Mutating a Minibinder Against D-aminoacyl-tRNA Deacylase

The target is D-aminoacyl-tRNA deacylase from Phycisphaerae.

Target sequence: MRAVIQRVEYAKLHLVDEQGQRALHTQIGIGLVVLLGIAADDAETDAKWIAGKIAHMRIFEDENQKMNLGALDHDPQGQVLVVPNFTVAGQAHKGRRPDFTGAMKPPEAEQLFERVCELIAGEGLEVQRGVFGGDMRVELVNDGPVTIVIESP

Starting binder: METSRIDKKDYILLYLKEWAYALASDMGLEAEEEEDEDGNPVFFYYNEDDELLMDVVLRFVDGKWVEELHI

Here is the predicted structure of the unmutated complex.
Amino acid sequence: MRAVIQRVEYAKLHLVDEQGQRALHTQIGIGLVVLLGIAADDAETDAKWIAGKIAHMRIFEDENQKMNLGALDHDPQGQVLVVPNFTVAGQAHKGRRPDFTGAMKPPEAEQLFERVCELIAGEGLEVQRGVFGGDMRVELVNDGPVTIVIESP
Amino acid sequence: METSRIDKKDYILLYLKEWAYALASDMGLEAEEEEDEDGNPVFFYYNEDDELLMDVVLRFVDGKWVEELHI
């Protein structure tokens, strides 16, 4: 399981409907935008690993401008936006092709996406989520900038 | 240190562009840099089959680089 994580001043997620109109679906303030990629062989253990890293990694700056704080420790507490449908590591193609061996297929991919969100929320963070299979526009300001890629063992 | 507005703008843009290519390399994707109709930088991320995975537009708004991701 793979995630691209951006530290943000804010993020807004809009959905594009069938008529091409944009509607605000959700937003966060200071926090993390997580582009989540789910591989075909991913399981509960991968979801736990990713969620634990998001919740506890030291990516926020302390009063001395050192990255010593996690999202739970920052004031204000870091919010999390999890965005599904990001292409998984290496050999996977993003798309609705049923035969991609690298990406987990629906409905299992949607269930595991929801599980990651639940696990992050269970750590005590506010979690906002995108829509699995949605046409999404994510507006953000990267804070720093700071971008990190993580991959489950 | 208070940098000039031009220097800070260009410094952050350089970081965002360098990171766009570093992200593509780390993810096994190809990135193409283009400009939109207004001259804003646009990054297209392609997989191995030349399928568009995501695009990112960078807009300078009110002294900040705003990123818009299309997923």
């Amino acid at each position: 399981m793979r995630a691209v994580i951006q530290r943000v001043e804010y993020a807004k997620l809009h959905l594009v409907d069938e008529q091409g109109q944009r509607a605000l679906h959700t937003q966060i303030g200071i926090g993390l935008v997580v582009l989540l990629g789910i591989a075909a062989d991913d399981a509960e253990t991968d979801a736990k690993w990713i969620a634990g890293k998001i919740a506890h990694m030291r990516i926020f700056e302390d009063e001395n401008q050192k990255m010593n704080l996690g999202a739970l420790d920052h004031d204000p507490q870091g919010q999390v936006l999890v965005v599904p449908n990001f292409t998984v590591a290496g050999q996977a193609h993003k798309g609705r092709r049923p035969d991609f061996t690298g990406a987990m297929k629906p409905p299992e991919a949607e269930q595991l996406f929801e599980r990651v969100c639940e696990l992050i929320a269970g750590e005590g963070l506010e979690v906002q989520r995108g829509v699995f299979g949605g046409d999404m526009r994510v507006e953000l300001v990267n804070d720093g900038p700071v971008t990190i890629v993580i991959e489950s063992p | 240190m208070e940098t000039s507005r031009i220097d800070k703008k260009d410094y952050i843009l350089l970081y965002l562009k360098e990171w766009a290519y570093a992200l593509a390399s780390d993810m096994g994707l190809e990135a193409e840099e283009e400009e939109d109709e207004d001259g804003n930088p646009v990054f297209f991320y392609y997989n191995e089959d030349d399928e568009l995975l995501m695009d990112v537009v960078l807009r300078f708004v009110d002294g900040k680089w705003v990123e818009e991701l299309h997923i």

All structures and outcomes here are predictions from a structural model, unverified by experiment.

The first mutant is M27Y+V66N. Binder Met27, in helix 1, touches target Arg2 and Phe86, while Val66, in strand 4, touches target Glu139. The binder is predicted to lose much affinity relative to the starting design, which remains the running best. Tyr27 trades Phe86 for target Val4 and Val88, Asn66 hydrogen-bonds to target Tyr10, and binder His70 loses its hydrogen bonds to target Asp135 and Arg137. Either the bulky ring or asparagine's poor fit to strands could be responsible.

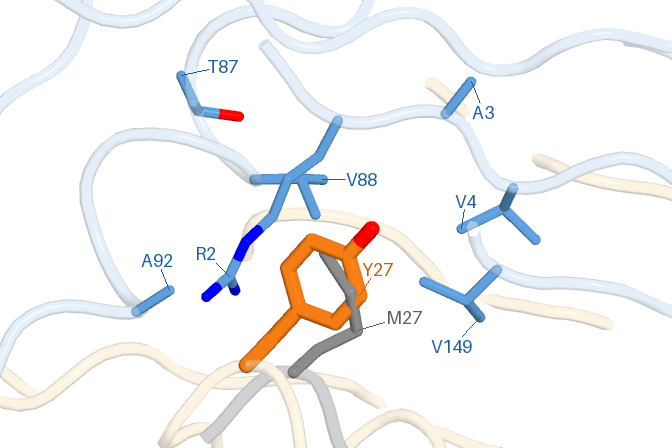
M27Y near target Arg2, Val4 and Val88, with the old side chain gray, the new one orange and target residues blue. In every panel, a dashed line is a polar contact in that particular model; a bond that most other predictions lack is treated as absent in the text.

L69Q changes a strand 4 leucine that rests against target Leu35 and Leu140 and pairs its backbone with target Val138. The modelled hold on the target is looser. Gln69 keeps the backbone pairing and hydrogen-bonds to target Gln6, but leaves both leucines. A polar amide probably compensates poorly for that hydrophobic packing.

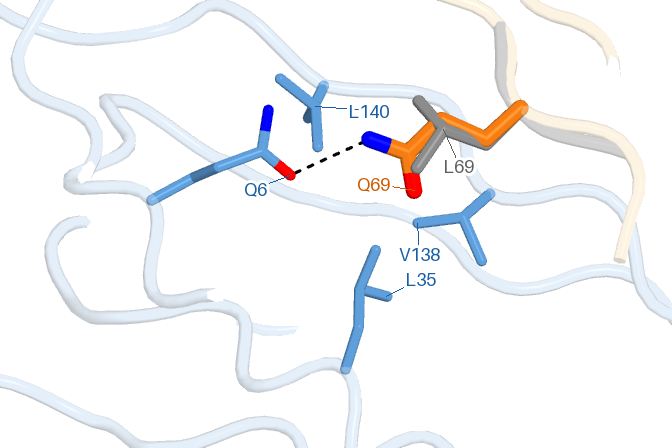
L69Q with target Gln6, Leu35, Val138 and Leu140.

In E51R+L53F+V66T, the binder's loop residue Glu51 grazes target Phe100, Leu53 in strand 3 touches target Thr87, and Val66 touches target Glu139. The mutations are expected to leave affinity about intact. Arg51 finds no lasting partner, Thr66 retains Glu139, and Phe53 spreads over target Phe86, Thr87 and Val88. Binder Glu68 also lies near the like-charged target Glu139. Gains and losses may cancel.

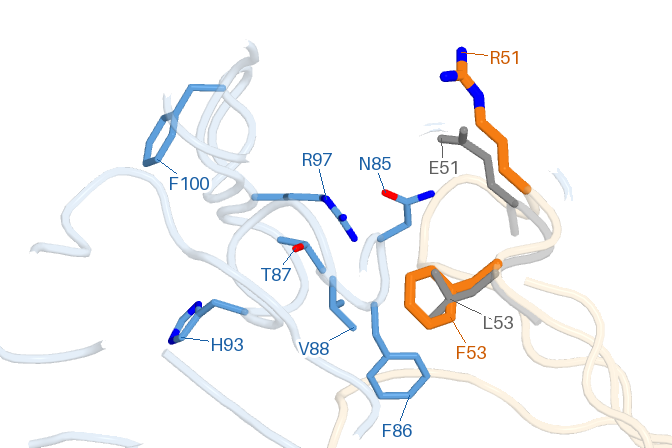
L53F and E51R near target Phe86, Thr87, Val88 and Phe100.

E67D shortens a strand 4 side chain. Binder Glu67 hydrogen-bonds to target Gln6 and meets target Leu140 through both packing and backbone pairing. The prediction is a large loss in affinity. Asp67 keeps Leu140 but bonds to target Asn142 instead of Gln6, and several helix 1 contacts shift. Since the charge is unchanged, shorter reach or aspartate's low strand propensity is the likelier cause.

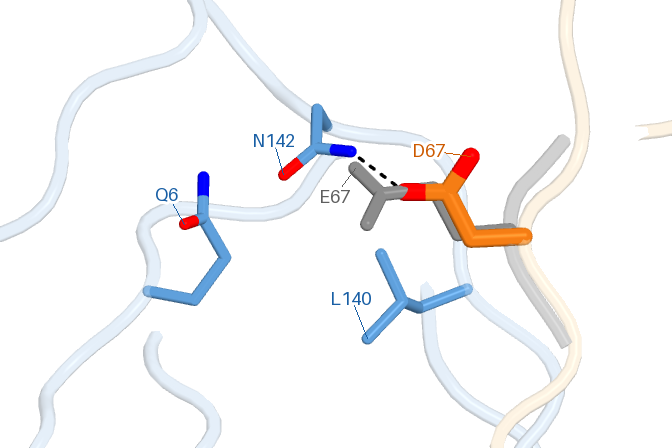
E67D with target Gln6, Leu140 and Asn142.

L53F is now tried alone, replacing the leucine beside target Thr87. The modelled interface is more stable, and this mutant becomes the running best. Phe53 adds target Phe86 and Val88, and binder Met27 also reaches Val88. The ring plausibly covers more of this largely nonpolar loop. By inference, E51R, V66T or both masked the benefit earlier.

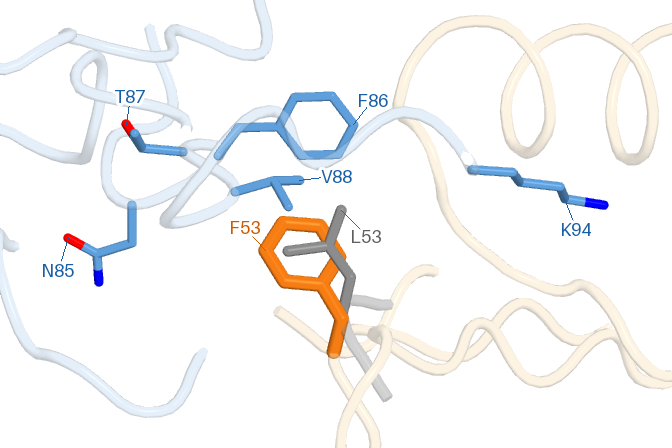
L53F with target Phe86, Thr87 and Val88.

Next comes W19Q+M27L+I71L. In helix 1, binder Trp19 lies against target Thr147, and Met27 against target Phe86 and Val88; Ile71, in strand 4, pairs its backbone with target Met136. The binder shows a predicted gain in affinity, and all three mutations carry forward. Gln19 hydrogen-bonds to target Thr147 and the backbone of target Pro145. Leu27 adds target Val4 and Leu71 adds Phe86, although binder His70 loses its bond to target Asp135. An amide may suit the exposed polar groups around Thr147, but the credit cannot be divided.

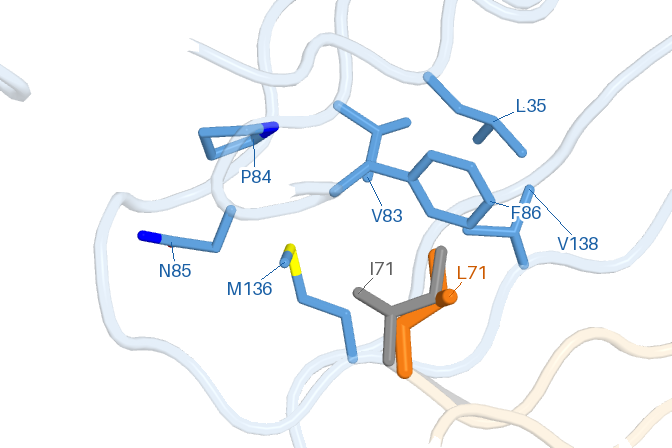
I71L with target Leu35, Val83, Phe86 and Met136.

Y15K+L23M alters helix 1, where Tyr15 touches target Pro145 and Leu23 touches target Val4. The computed hold is tighter, making this the running best. Both new residues keep the same partners. Binder Leu16 gains target Asn142, and Gln19 gains target Val146 and a hydrogen bond to the Thr147 backbone, while Leu71 leaves target Phe86. The flexible side chains may let the helix settle more closely, though neither is tested alone.

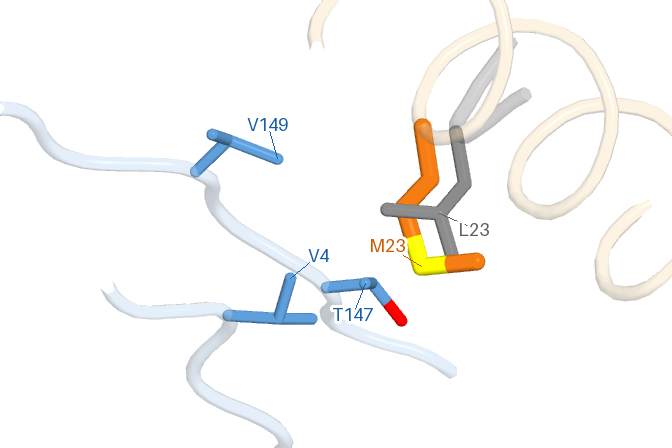
L23M with target Val4, Thr147 and Val149.

L16V+Q19G trims the same helix. Binder Leu16 touches target Asn142 and Pro145, and Gln19 lies along target Pro145 to Thr147, hydrogen-bonding at both ends. The pair is expected to lower affinity. Val16 retains only Pro145, and Gly19 makes no persistent contact. The lost hydrogen bonds are a likely cause, and both new residues are also poorer helix formers.

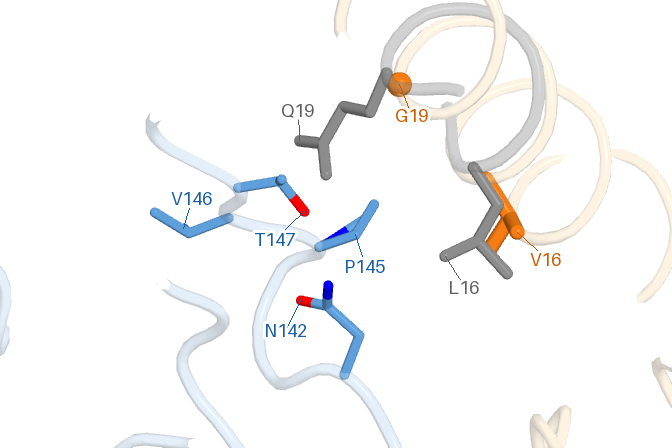
Q19G and L16V with target Asn142, Pro145, Val146 and Thr147.

E30I replaces a strand 1 glutamate that has no regular partner on the target. The model suggests no real difference, so the mutation is not kept. Ile30 likewise stays clear of the target, which probably explains the tolerance; a new contact between binder Glu48 and target Pro98 brings no evident benefit.

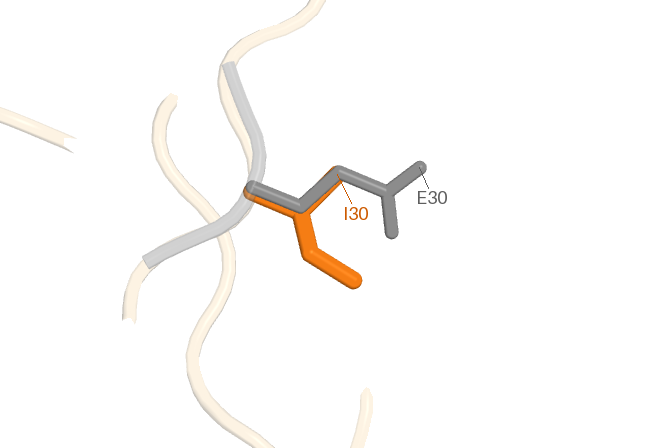
E30I, with no target residue close enough to be drawn.

In F53L+L71V, binder Phe53 now touches target Thr87 and Val88, while Leu71 touches target Val83 and pairs with target Met136. The interface is predicted to be about as stable as before. Val71 preserves its predecessor's contacts, and Leu53 keeps only Thr87. The contacts do not explain why giving up the once helpful ring costs so little; its value may depend on the surrounding mutations.

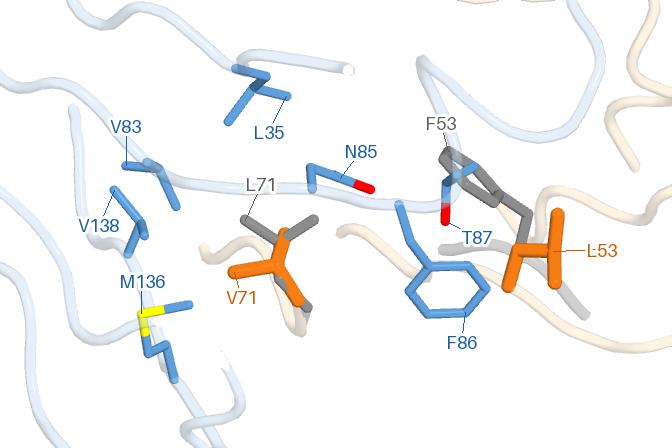
L71V and F53L near target Val83, Thr87 and Met136.

L29R+F53R+L69S changes binder Leu29, a loop residue without steady target contact; Phe53, on target Thr87 and Val88; and Leu69, on target Leu35 and Leu140. Predicted affinity falls far below that of the running best. The model cannot place the binder reliably, so no new contacts can be read. Losing three hydrophobic side chains could damage the interface or the fold, and L69Q makes position 69 one suspect.

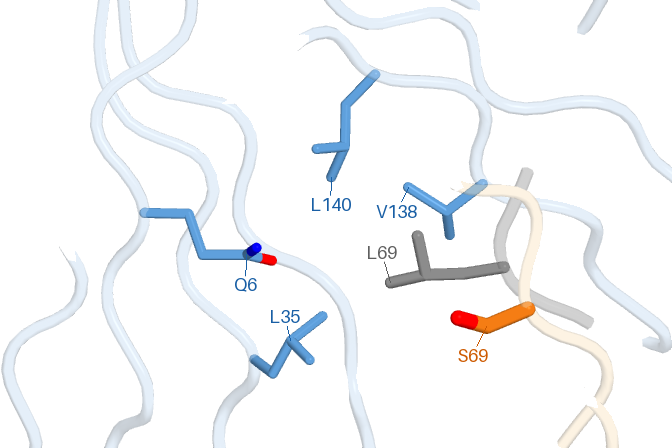
L69S with target Gln6, Leu35, Val138 and Leu140.

F53M+E67Q replaces the ring on target Thr87 and Val88, and the glutamate that now contacts only target Leu140. The modelled hold is neither tighter nor looser. Met53 gives up Val88 but hydrogen-bonds through its backbone to Thr87. Gln67 keeps Leu140 and restores the bond to target Gln6. Position 67 apparently needs no negative charge, and the Gln6 bond brings no visible gain.

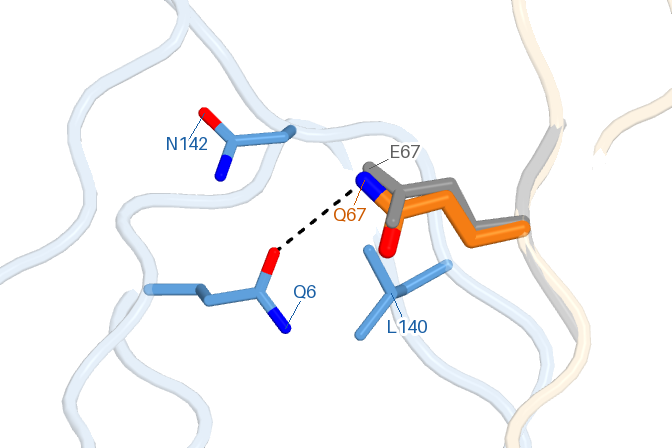
E67Q with target Gln6, Leu140 and Asn142.

In D26P+G28N+E67W, binder Asp26 in helix 1 touches target Val149, the loop residue Gly28 has no lasting partner, and Glu67 lies against target Leu140. The combination is expected to reduce affinity. Pro26 and Asn28 hydrogen-bond to target Arg2, and Trp67 keeps Leu140. However, binder Gln19 loses target Val146 and the Thr147 backbone, and Leu69 loses its packing against Leu140. Proline may distort the helix, or tryptophan may crowd the strand.

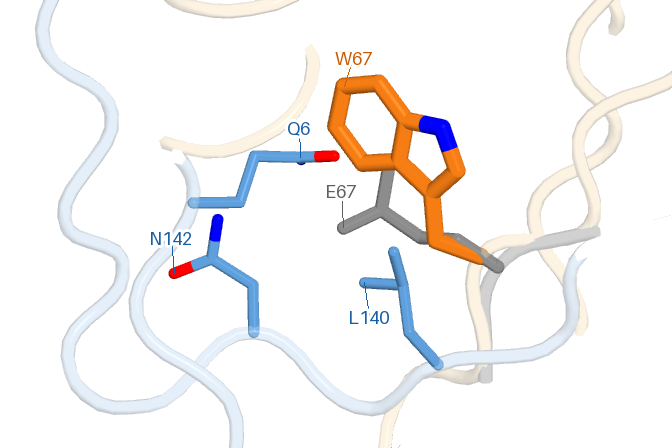
E67W with target Gln6, Leu140 and Asn142.

Q19Y+M23L+L71M changes the binder glutamine bonded to target Pro145 and Thr147, the methionine on target Val4, and the leucine on target Val83. The model points to a probable loss in affinity. Leu23 keeps Val4, and Met71 adds target Leu35 and Phe86, but Tyr19 merely rests against Thr147. Binder Leu16 and Asp26 also lose target Asn142 and Val149, respectively. As with glycine, the missing hydrogen bonds at position 19 are a plausible cause.

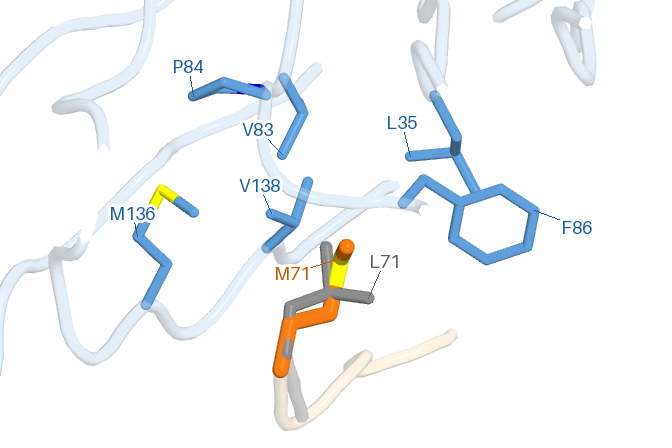
L71M with target Leu35, Val83, Phe86 and Met136.

F53M is tried alone, removing the ring from target Thr87 and Val88. The computed interface is about as stable as that of the running best. Met53 again touches Thr87 and bonds to it through the backbone. A sizeable nonpolar side chain seems sufficient in this background.

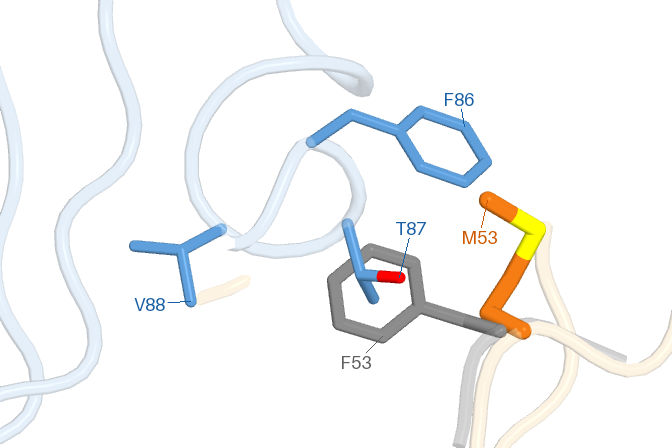
F53M with target Phe86, Thr87 and Val88.

In D26E+L27I+L71I, binder Asp26 touches target Val149, Leu27 touches target Val4, and Leu71 touches target Val83. The binder shows predicted parity with the running best. Glu26 keeps Val149, Ile27 adds target Arg2 and Val149, and Ile71 loses Val83 while still pairing with target Met136. These conservative changes probably just redistribute the packing.

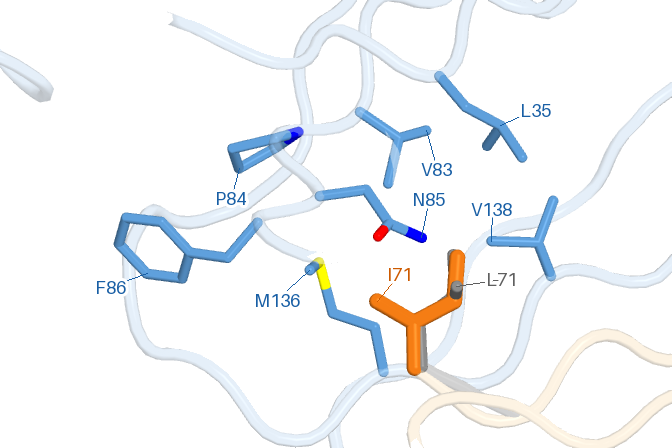
L71I with target Leu35, Val83, Phe86 and Met136.

D26I+E67Q replaces the binder's acidic residues beside target Val149 and Leu140. The predicted hold is essentially unchanged. Ile26 keeps Val149 and Gln67 again bonds to target Gln6, while binder Leu27 slips off target Val4. Neither charge appears essential.

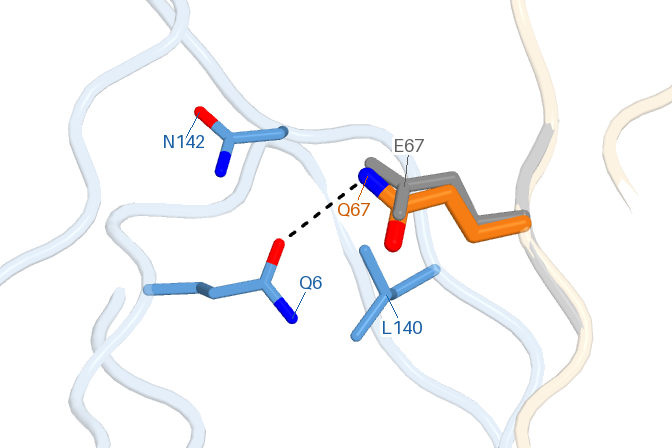
E67Q with target Gln6, Leu140 and Asn142.

The best design overall therefore carries Y15K+W19Q+L23M+M27L+L53F+I71L. It has a confidently modelled interface and is predicted to bind far better than the starting design.

Final binder: METSRIDKKDYILLKLKEQAYAMASDLGLEAEEEEDEDGNPVFFYYNEDDELFMDVVLRFVDGKWVEELHL

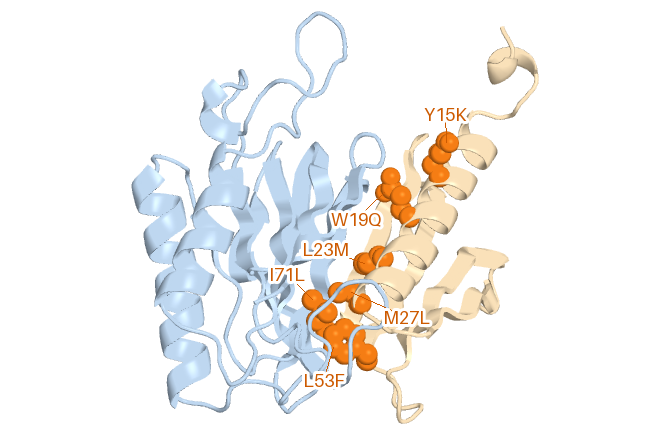
The final complex, with the target pale blue, the binder pale orange and side chains that differ from the start shown as orange spheres.

The predictions favor a binder whose strand 4 pairs with the target's backbone, joining positions 67, 69 and 71 to target Leu140, Val138 and Met136. Position 69 does best with leucine against target Leu35 and Leu140, position 67 takes glutamate or glutamine, and position 71 accepts leucine, valine or isoleucine. Binder Lys64 and Glu68 form salt bridges with target Glu9 and Arg22, though neither is mutated to test its worth.

On helix 1, the favored arrangement has Gln19 hydrogen-bonding to target Pro145 and Thr147, Lys15 and Leu16 against Pro145, and nonaromatic hydrophobic residues at 23 and 27 over target Val4. Position 53 suits phenylalanine or methionine beside target Thr87, and leucine is tolerated in the improved background. The clearest changes to avoid are aspartate at 67 and a polar residue at 69. Glycine or tyrosine at 19, tyrosine at 27, asparagine at 66, proline at 26, tryptophan at 67 and arginine at 53 also warrant caution, although each appears only alongside other mutations.